The target is a PAS domain-containing protein from Alphaproteobacteria, possibly represented here by a single domain.

Target sequence: MSNALLLTYPGSNETGVGMLLDESAAQIDHAILTADRGMRTLLLFWWHLKRGNPGTALPTRTQMDPCALPRSILPVMFIYERLGDGRLRCRLSGTRLRDLFGQDGTGLCLDQLIIPAAVPGRSALFHQCLDSGLPLFYRGFLGPAGRSWRGFNRLLLPVSVKPGAAATQIMGMVRVFDPPPGAPALDGADSDGLLSARLLDDATCASLAGT

The binder is a helical miniprotein of 94 residues.

Starting sequence: PSKEEILEAIEEYLELVEEIIEDMEKKAPKEETEKVKKNYEKVKELYEKAKKSDDFDDLVDKINDEGNGIVMRVAMNKVNLKKFFKLVEIQIRI

Computed backbone of the complex, before any changes:
Amino acid sequence: MSNALLLTYPGSNETGVGMLLDESAAQIDHAILTADRGMRTLLLFWWHLKRGNPGTALPTRTQMDPCALPRSILPVMFIYERLGDGRLRCRLSGTRLRDLFGQDGTGLCLDQLIIPAAVPGRSALFHQCLDSGLPLFYRGFLGPAGRSWRGFNRLLLPVSVKPGAAATQIMGMVRVFDPPPGAPALDGADSDGLLSARLLDDATCASLAGT
Amino acid sequence: PSKEEILEAIEEYLELVEEIIEDMEKKAPKEETEKVKKNYEKVKELYEKAKKSDDFDDLVDKINDEGNGIVMRVAMNKVNLKKFFKLVEIQIRI
């Protein structure tokens, strides 16, 4: 169940997403999360906080204390909040991300930060993370819209503002790399260079903690 | 793990990446292989610094980050999945 969860989002067809989520892709995603010590540490930090909370309460923004995290991942971390109108506003963008993308995204919404064709799909991933209350891991390529292609691995963690409340913020991180030759087309219409996306259930987190 | 155990793991990692590069030279696009070679050379540079530096933990973190690039690229090219999973097992020890 957990390793076979499939995600869809507006702006892409289910065939494309389904093609990325076979059993081999799930094993590769798990291996990537296992290998990336910083990302694994961030995920397990969130998971242990959740386990320590009463009932099914999510970690709060206050509990997700950056001082408890490896200093090496802080520059690639970000925080978004879902506004009352459903838009996703960046509250914090790490210094490395600002350098990579040439823009301080703080205060701007996702629909102002990425190409319009990518907005529905990316928003759906953020919303699924928030609505499910589960971490989301996804890999892919940033849209080419006249810019250099960038590959990425992203982790999204759902966070509440108040104890016991539903998630309204996402705390996450991204690894960025150059894509291989022959990566998705460079025109701006190709907005979903998504290789895989999955919600991470408790069994997955427990498996990573056991490594 | 001790500093010595981590350094040994990095040496094992570098040896396996050399094998993977050989496989990639036969089966992967040249540009992909060159990017893995760049990561490999950076890991070697960081490894040599880590052996003689007070900043051991920070340098090992940077080695893991370079390794993330190698792991991603090897996964994308699927040249040798058995060696890919072995590489991940070693990287966990770093």

The site on the target includes a helical surface bearing I28, A31, T34 and A35, the nearby D36 and R37, strands carrying F141 and F177, and a loop from D178 to P181. All structures and binding effects described here are computed, not measured. Each step changes the working design, the best binder so far.

Step 1 is E32Y+D58T+Q91L. Binder E32 rests on target P180, D58 has no steady partner, and Q91 hydrogen-bonds to the backbone of target A35. The variant is predicted to be a far poorer binder. The pose shifts, the tyrosine spreads over target P179 to P181, and both position 91 and binder N64 lose their bonds to A35. Those losses may outweigh the added packing.

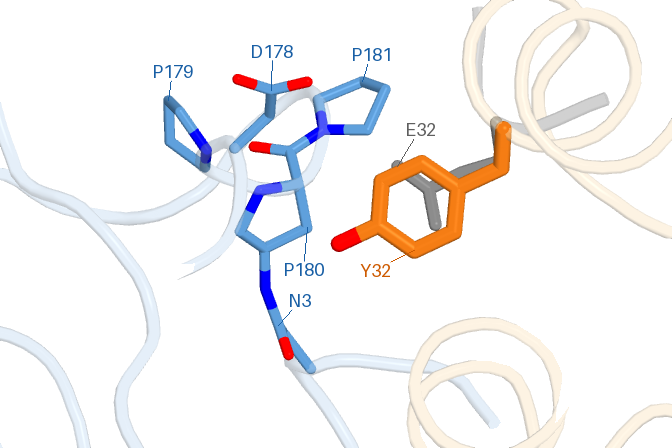
E32Y beside target D178 to P181, with the old side chain gray, the new one orange and target residues blue. In every panel, a dashed line is a polar contact in that particular model; only those that persist from model to model count as bonds in the text.

Step 2 is D61L+R73Q+Q91I. Binder D61 forms a salt bridge with target R37, while R73 and Q91 bond to the target backbone at D178 and A35. Together these changes greatly impair predicted binding. No reliable pose emerges, plausibly because several polar anchors are altered at once.

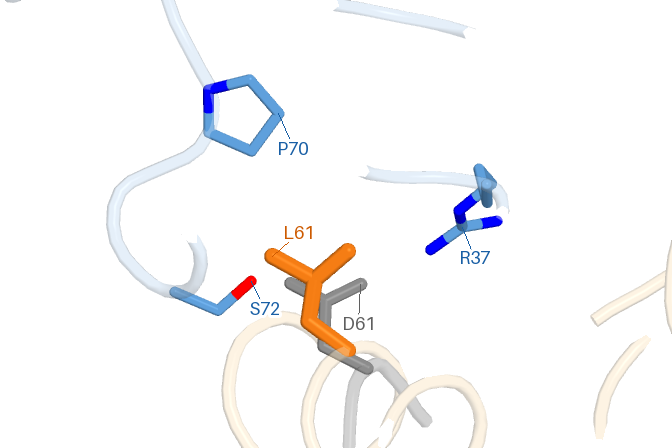
D61L with target R37, P70 and S72.

Step 3 is N64E. In helix 3, the binder's asparagine hydrogen-bonds to the backbone of target A35 and R37. The modelled interaction is much weakened. Glutamate forms a salt bridge with R37, but the backbone bonds vanish, as does the bridge from binder D65 to target R175. An amide can donate hydrogen bonds and a carboxylate cannot, which may explain the poor trade.

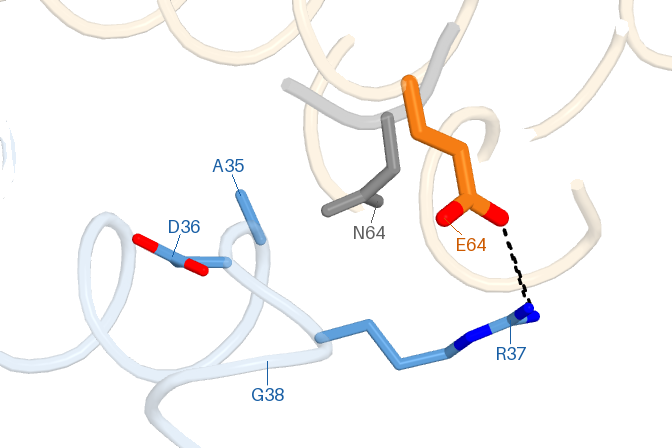
N64E with target A35 to G38.

Step 4 is E32I+K35D+I92V. Binder E32 lies against target P180, K35 bonds to the backbone of target P179, and I92 sits on target T34. The predicted outcome is a decline. Isoleucine only grazes target W149, valine keeps T34, and aspartate meets P180 without the lysine's hydrogen bond, one possible source of the loss.

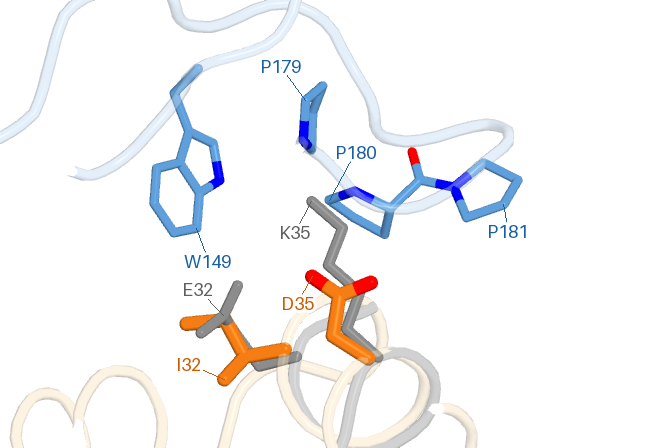
K35D and E32I near target W149 and P179 to P181, with the old binder laid onto the new pose.

Step 5 is E32Q+F84E+I94F. Binder E32 touches target P180, F84 covers target I28 and A31, and the backbone of I94 bonds to target R37. The computed effect on binding is strongly negative, and no dependable pose is found. Placing a charge on the nonpolar I28 patch is a likely cause, though it is not tested alone.

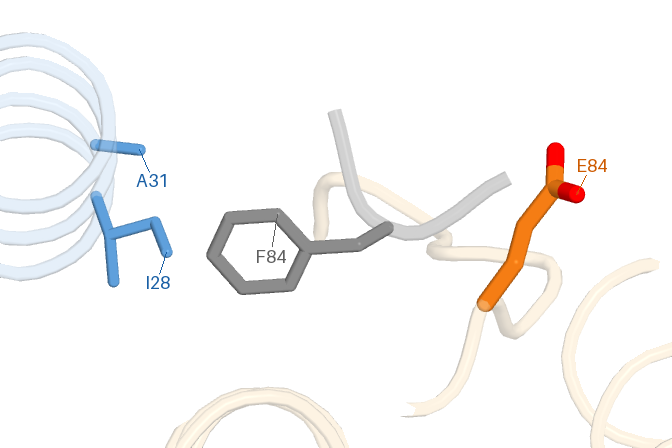
F84E near target I28 and A31, with the variant laid onto the earlier pose.

Step 6 is M72F. The methionine, in binder helix 3, lies against target F177. This change boosts predicted binding and enters the working design. Phenylalanine keeps F177 and also reaches target G151. A glycine leaves room on the strand surface, which a rigid ring probably fills better than a flexible chain.

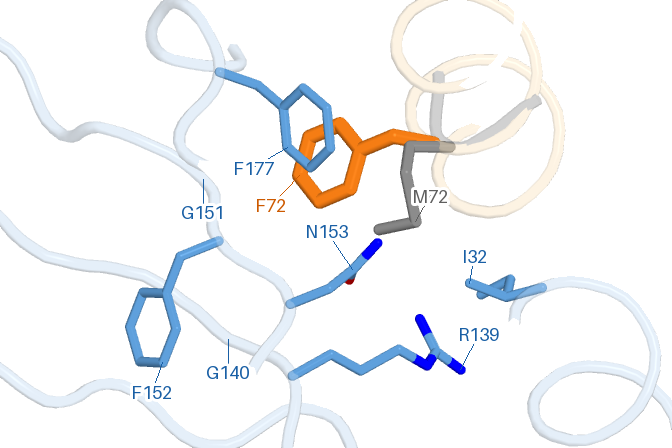
M72F with target residues including G151, N153 and F177.

Step 7 is N64Y+R73M+I92L. Binder N64 and R73 bond to the target backbone at A35 and D178, and I92 contacts target T34 and T211. The variant is expected to be a much poorer binder. Tyrosine retains a bond to A35, but methionine cannot replace the arginine's bond, leucine loses T211, and binder D61 loses its bridge to target R37. New packing on target W149 apparently does not compensate.

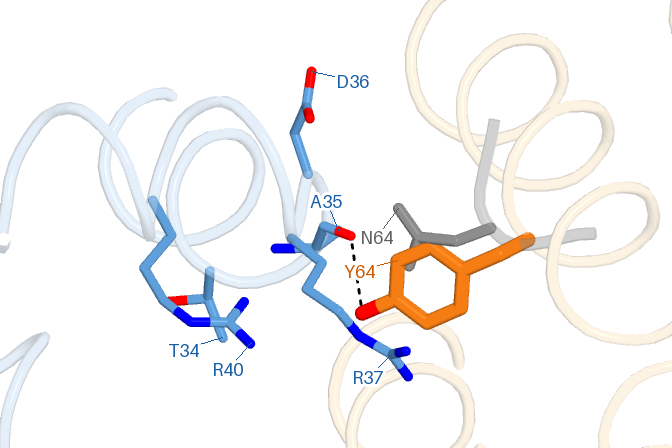
N64Y with target T34 to R37 and R40.

Step 8 is N64D, again at the binder asparagine bonded to the backbone of target A35. It severely impairs predicted binding, leaving no credible pose. Aspartate has nearly the same shape as asparagine, so this points to a need for a neutral hydrogen-bond donor.

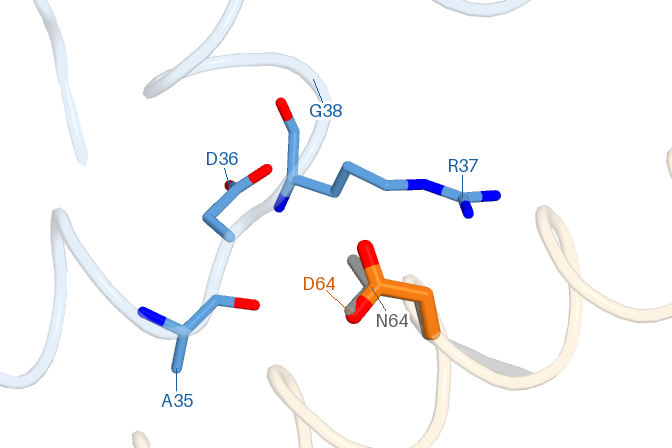
N64D near target A35 to G38, with the variant laid onto the earlier pose.

Step 9 is K78V, at a binder loop residue that only brushes target I28. The modelled interaction is greatly weakened. Valine brushes I28 too, while binder K35 and I92 lose contact with target D178 and T211. The local contacts offer no explanation, though a branched side chain may suit the loop's shape poorly.

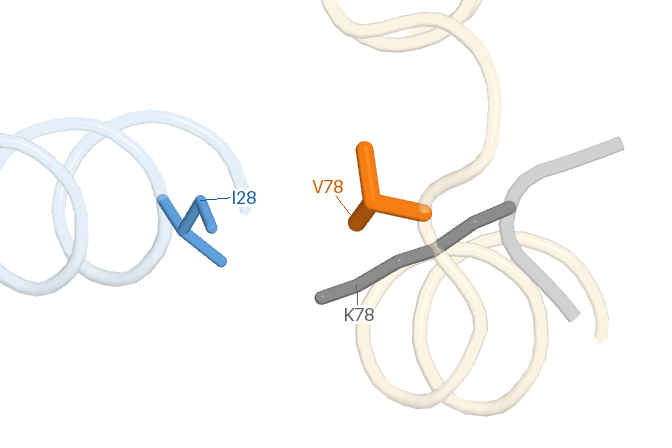
K78V with target I28.

Step 10 is F72Y+M76F+F84M. Binder F72 lies on target G151 and F177, M76 on F141 and L195, and F84 on I28 and A31. The predicted outcome is a steep decline. Both new rings touch target P180, but tyrosine leaves G151 and methionine leaves A31. Extra bulk may displace the ring at 72, though no change can be blamed alone.

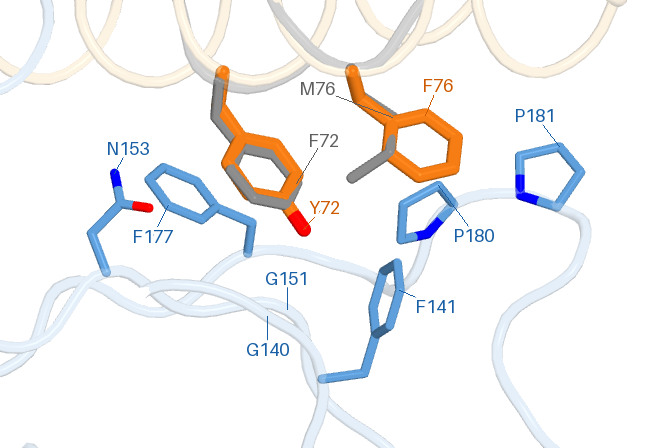
F72Y and M76F with target residues including F141, G151, F177 and P180.

Step 11 is R73K. The binder's arginine hydrogen-bonds to the backbone of target D178. The computed effect on binding is negative. Lysine keeps the charge but hardly reaches D178, suggesting that arginine's length and multiple donors matter.

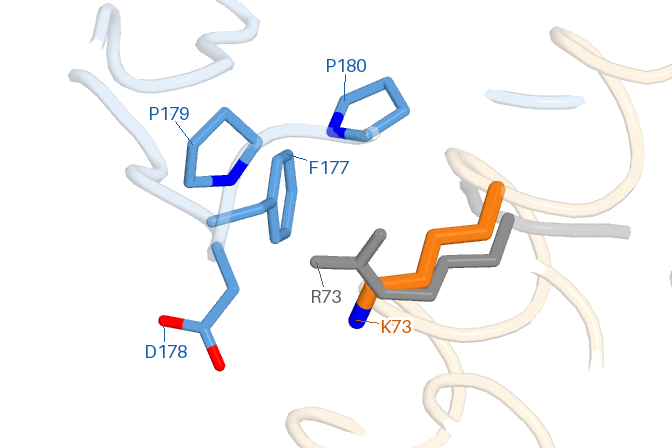
R73K with target F177 to P180.

Step 12 is G69S, where binder helix 3 just skims target F177. This change sharply reduces predicted binding. Serine also skims F177 and no contact is lost, so the cause is unclear. There may be little room for any side chain.

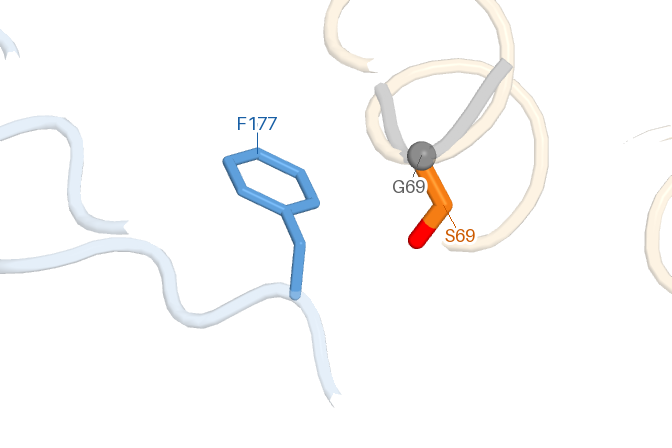
G69S with target F177.

Step 13 is K35E+D61N+A75D. Binder K35 rests on target D178, D61 pairs with target R37, and A75 lightly touches target I28 and I32. The variant is predicted to be a far poorer binder and has no trustworthy pose. Each change could contribute, by setting like charges together, removing a salt bridge or putting a charge near nonpolar residues.

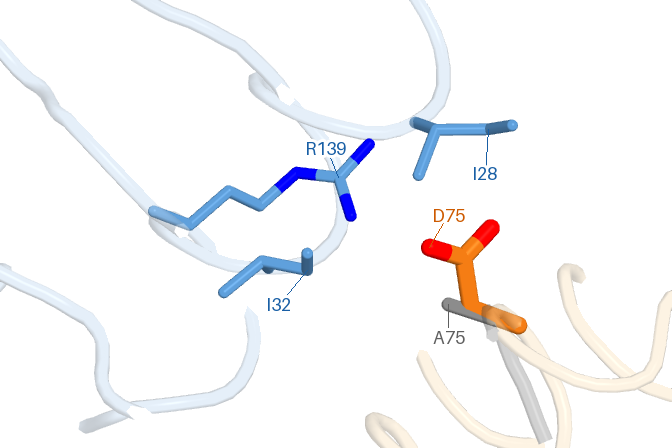
A75D near target I28, I32 and R139, with the variant laid onto the earlier pose.

Step 14 is K35Y. In binder helix 2, the lysine lies against target D178. The change improves predicted binding and is carried forward. Tyrosine keeps D178 and adds target P180, while binder F72 gains target F141. Aromatic rings pack well against proline, which probably accounts for the benefit.

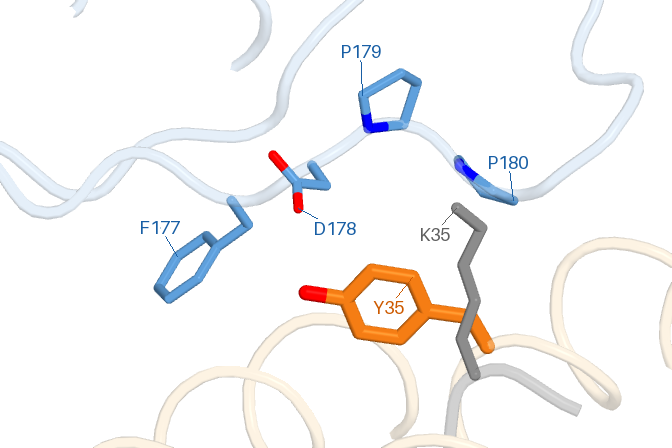
K35Y with target F177 to P180.

Step 15 is V88Y. The valine, in binder helix 4, sits on target A31 and A35. The modelled interaction is much weakened, with no convincing pose. These small alanines let the helices approach closely, probably leaving no room for tyrosine.

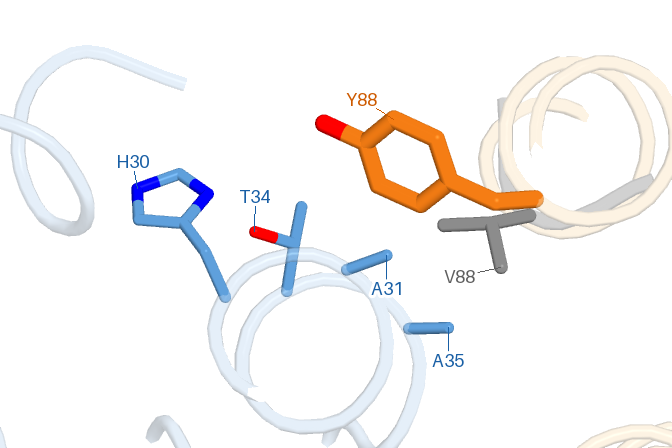
V88Y with target H30, A31, T34 and A35.

Step 16 is M76I+K78R+I92S. Binder M76 contacts target F141 and L195, K78 grazes target I28, and I92 rests on target T34. The predicted outcome is an improvement, and all three changes are kept. Isoleucine retains F141, arginine brushes target S24 as well as I28, and serine stays on T34. Binder D61 and V88 gain contact with target S72 and T34, so the binder may seat better overall, but the credit cannot be divided.

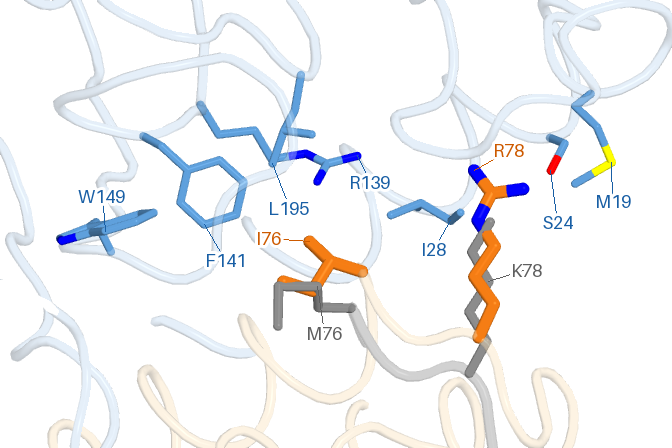
M76I and K78R with target residues including S24, I28, F141 and L195.

Step 17 is I94F. The binder's terminal residue now has only slight contact with target R37. The computed effect on binding is neutral, and the working design stays as it is. Phenylalanine is just as peripheral, suggesting that F84E or E32Q was the more likely problem in step 5.

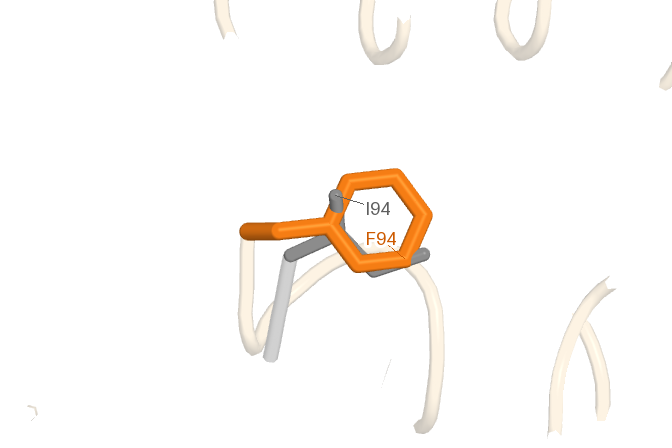
I94F, with no target residue close enough to be drawn.

The best design is that of step 16, carrying K35Y+M72F+M76I+K78R+I92S. It has a confidently modelled interface and is predicted to bind far better than the starting design.

Final sequence: PSKEEILEAIEEYLELVEEIIEDMEKKAPKEETEYVKKNYEKVKELYEKAKKSDDFDDLVDKINDEGNGIVFRVAINRVNLKKFFKLVEIQSRI

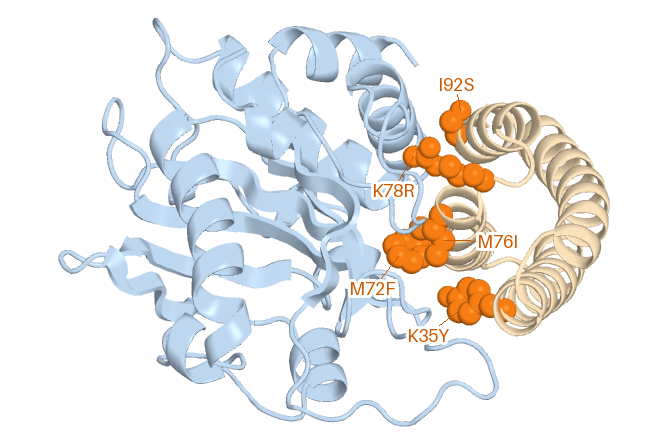
The final complex, with the target pale blue, the binder pale orange and the changed side chains as orange spheres.

For this target, the predictions favor closely fitted nonpolar packing beside precise polar contacts. On the binder, phenylalanine at 72 covers target F141, G151, F177 and L195, supported by isoleucine at 76, and tyrosine at 35 lies on target P180. Binder F84, F85 and a compact V88 cover the target helix from Q27 to A35.

The favored polar groups on the binder are a neutral amide at 64 for the backbone of target A35 and R37, and arginine at 73, which ends up bonded to the backbone of target W149. Binder D61 and D65 pair with target R37 and R175, while N68 and Q91 bond to target D36 and A35, although none of these is tested alone.

The predictions argue against acids at binder position 64, lysine at 73, serine in place of G69, valine at 78 and a large ring at 88. Less certainly, they discourage new charges facing the target's I28 patch.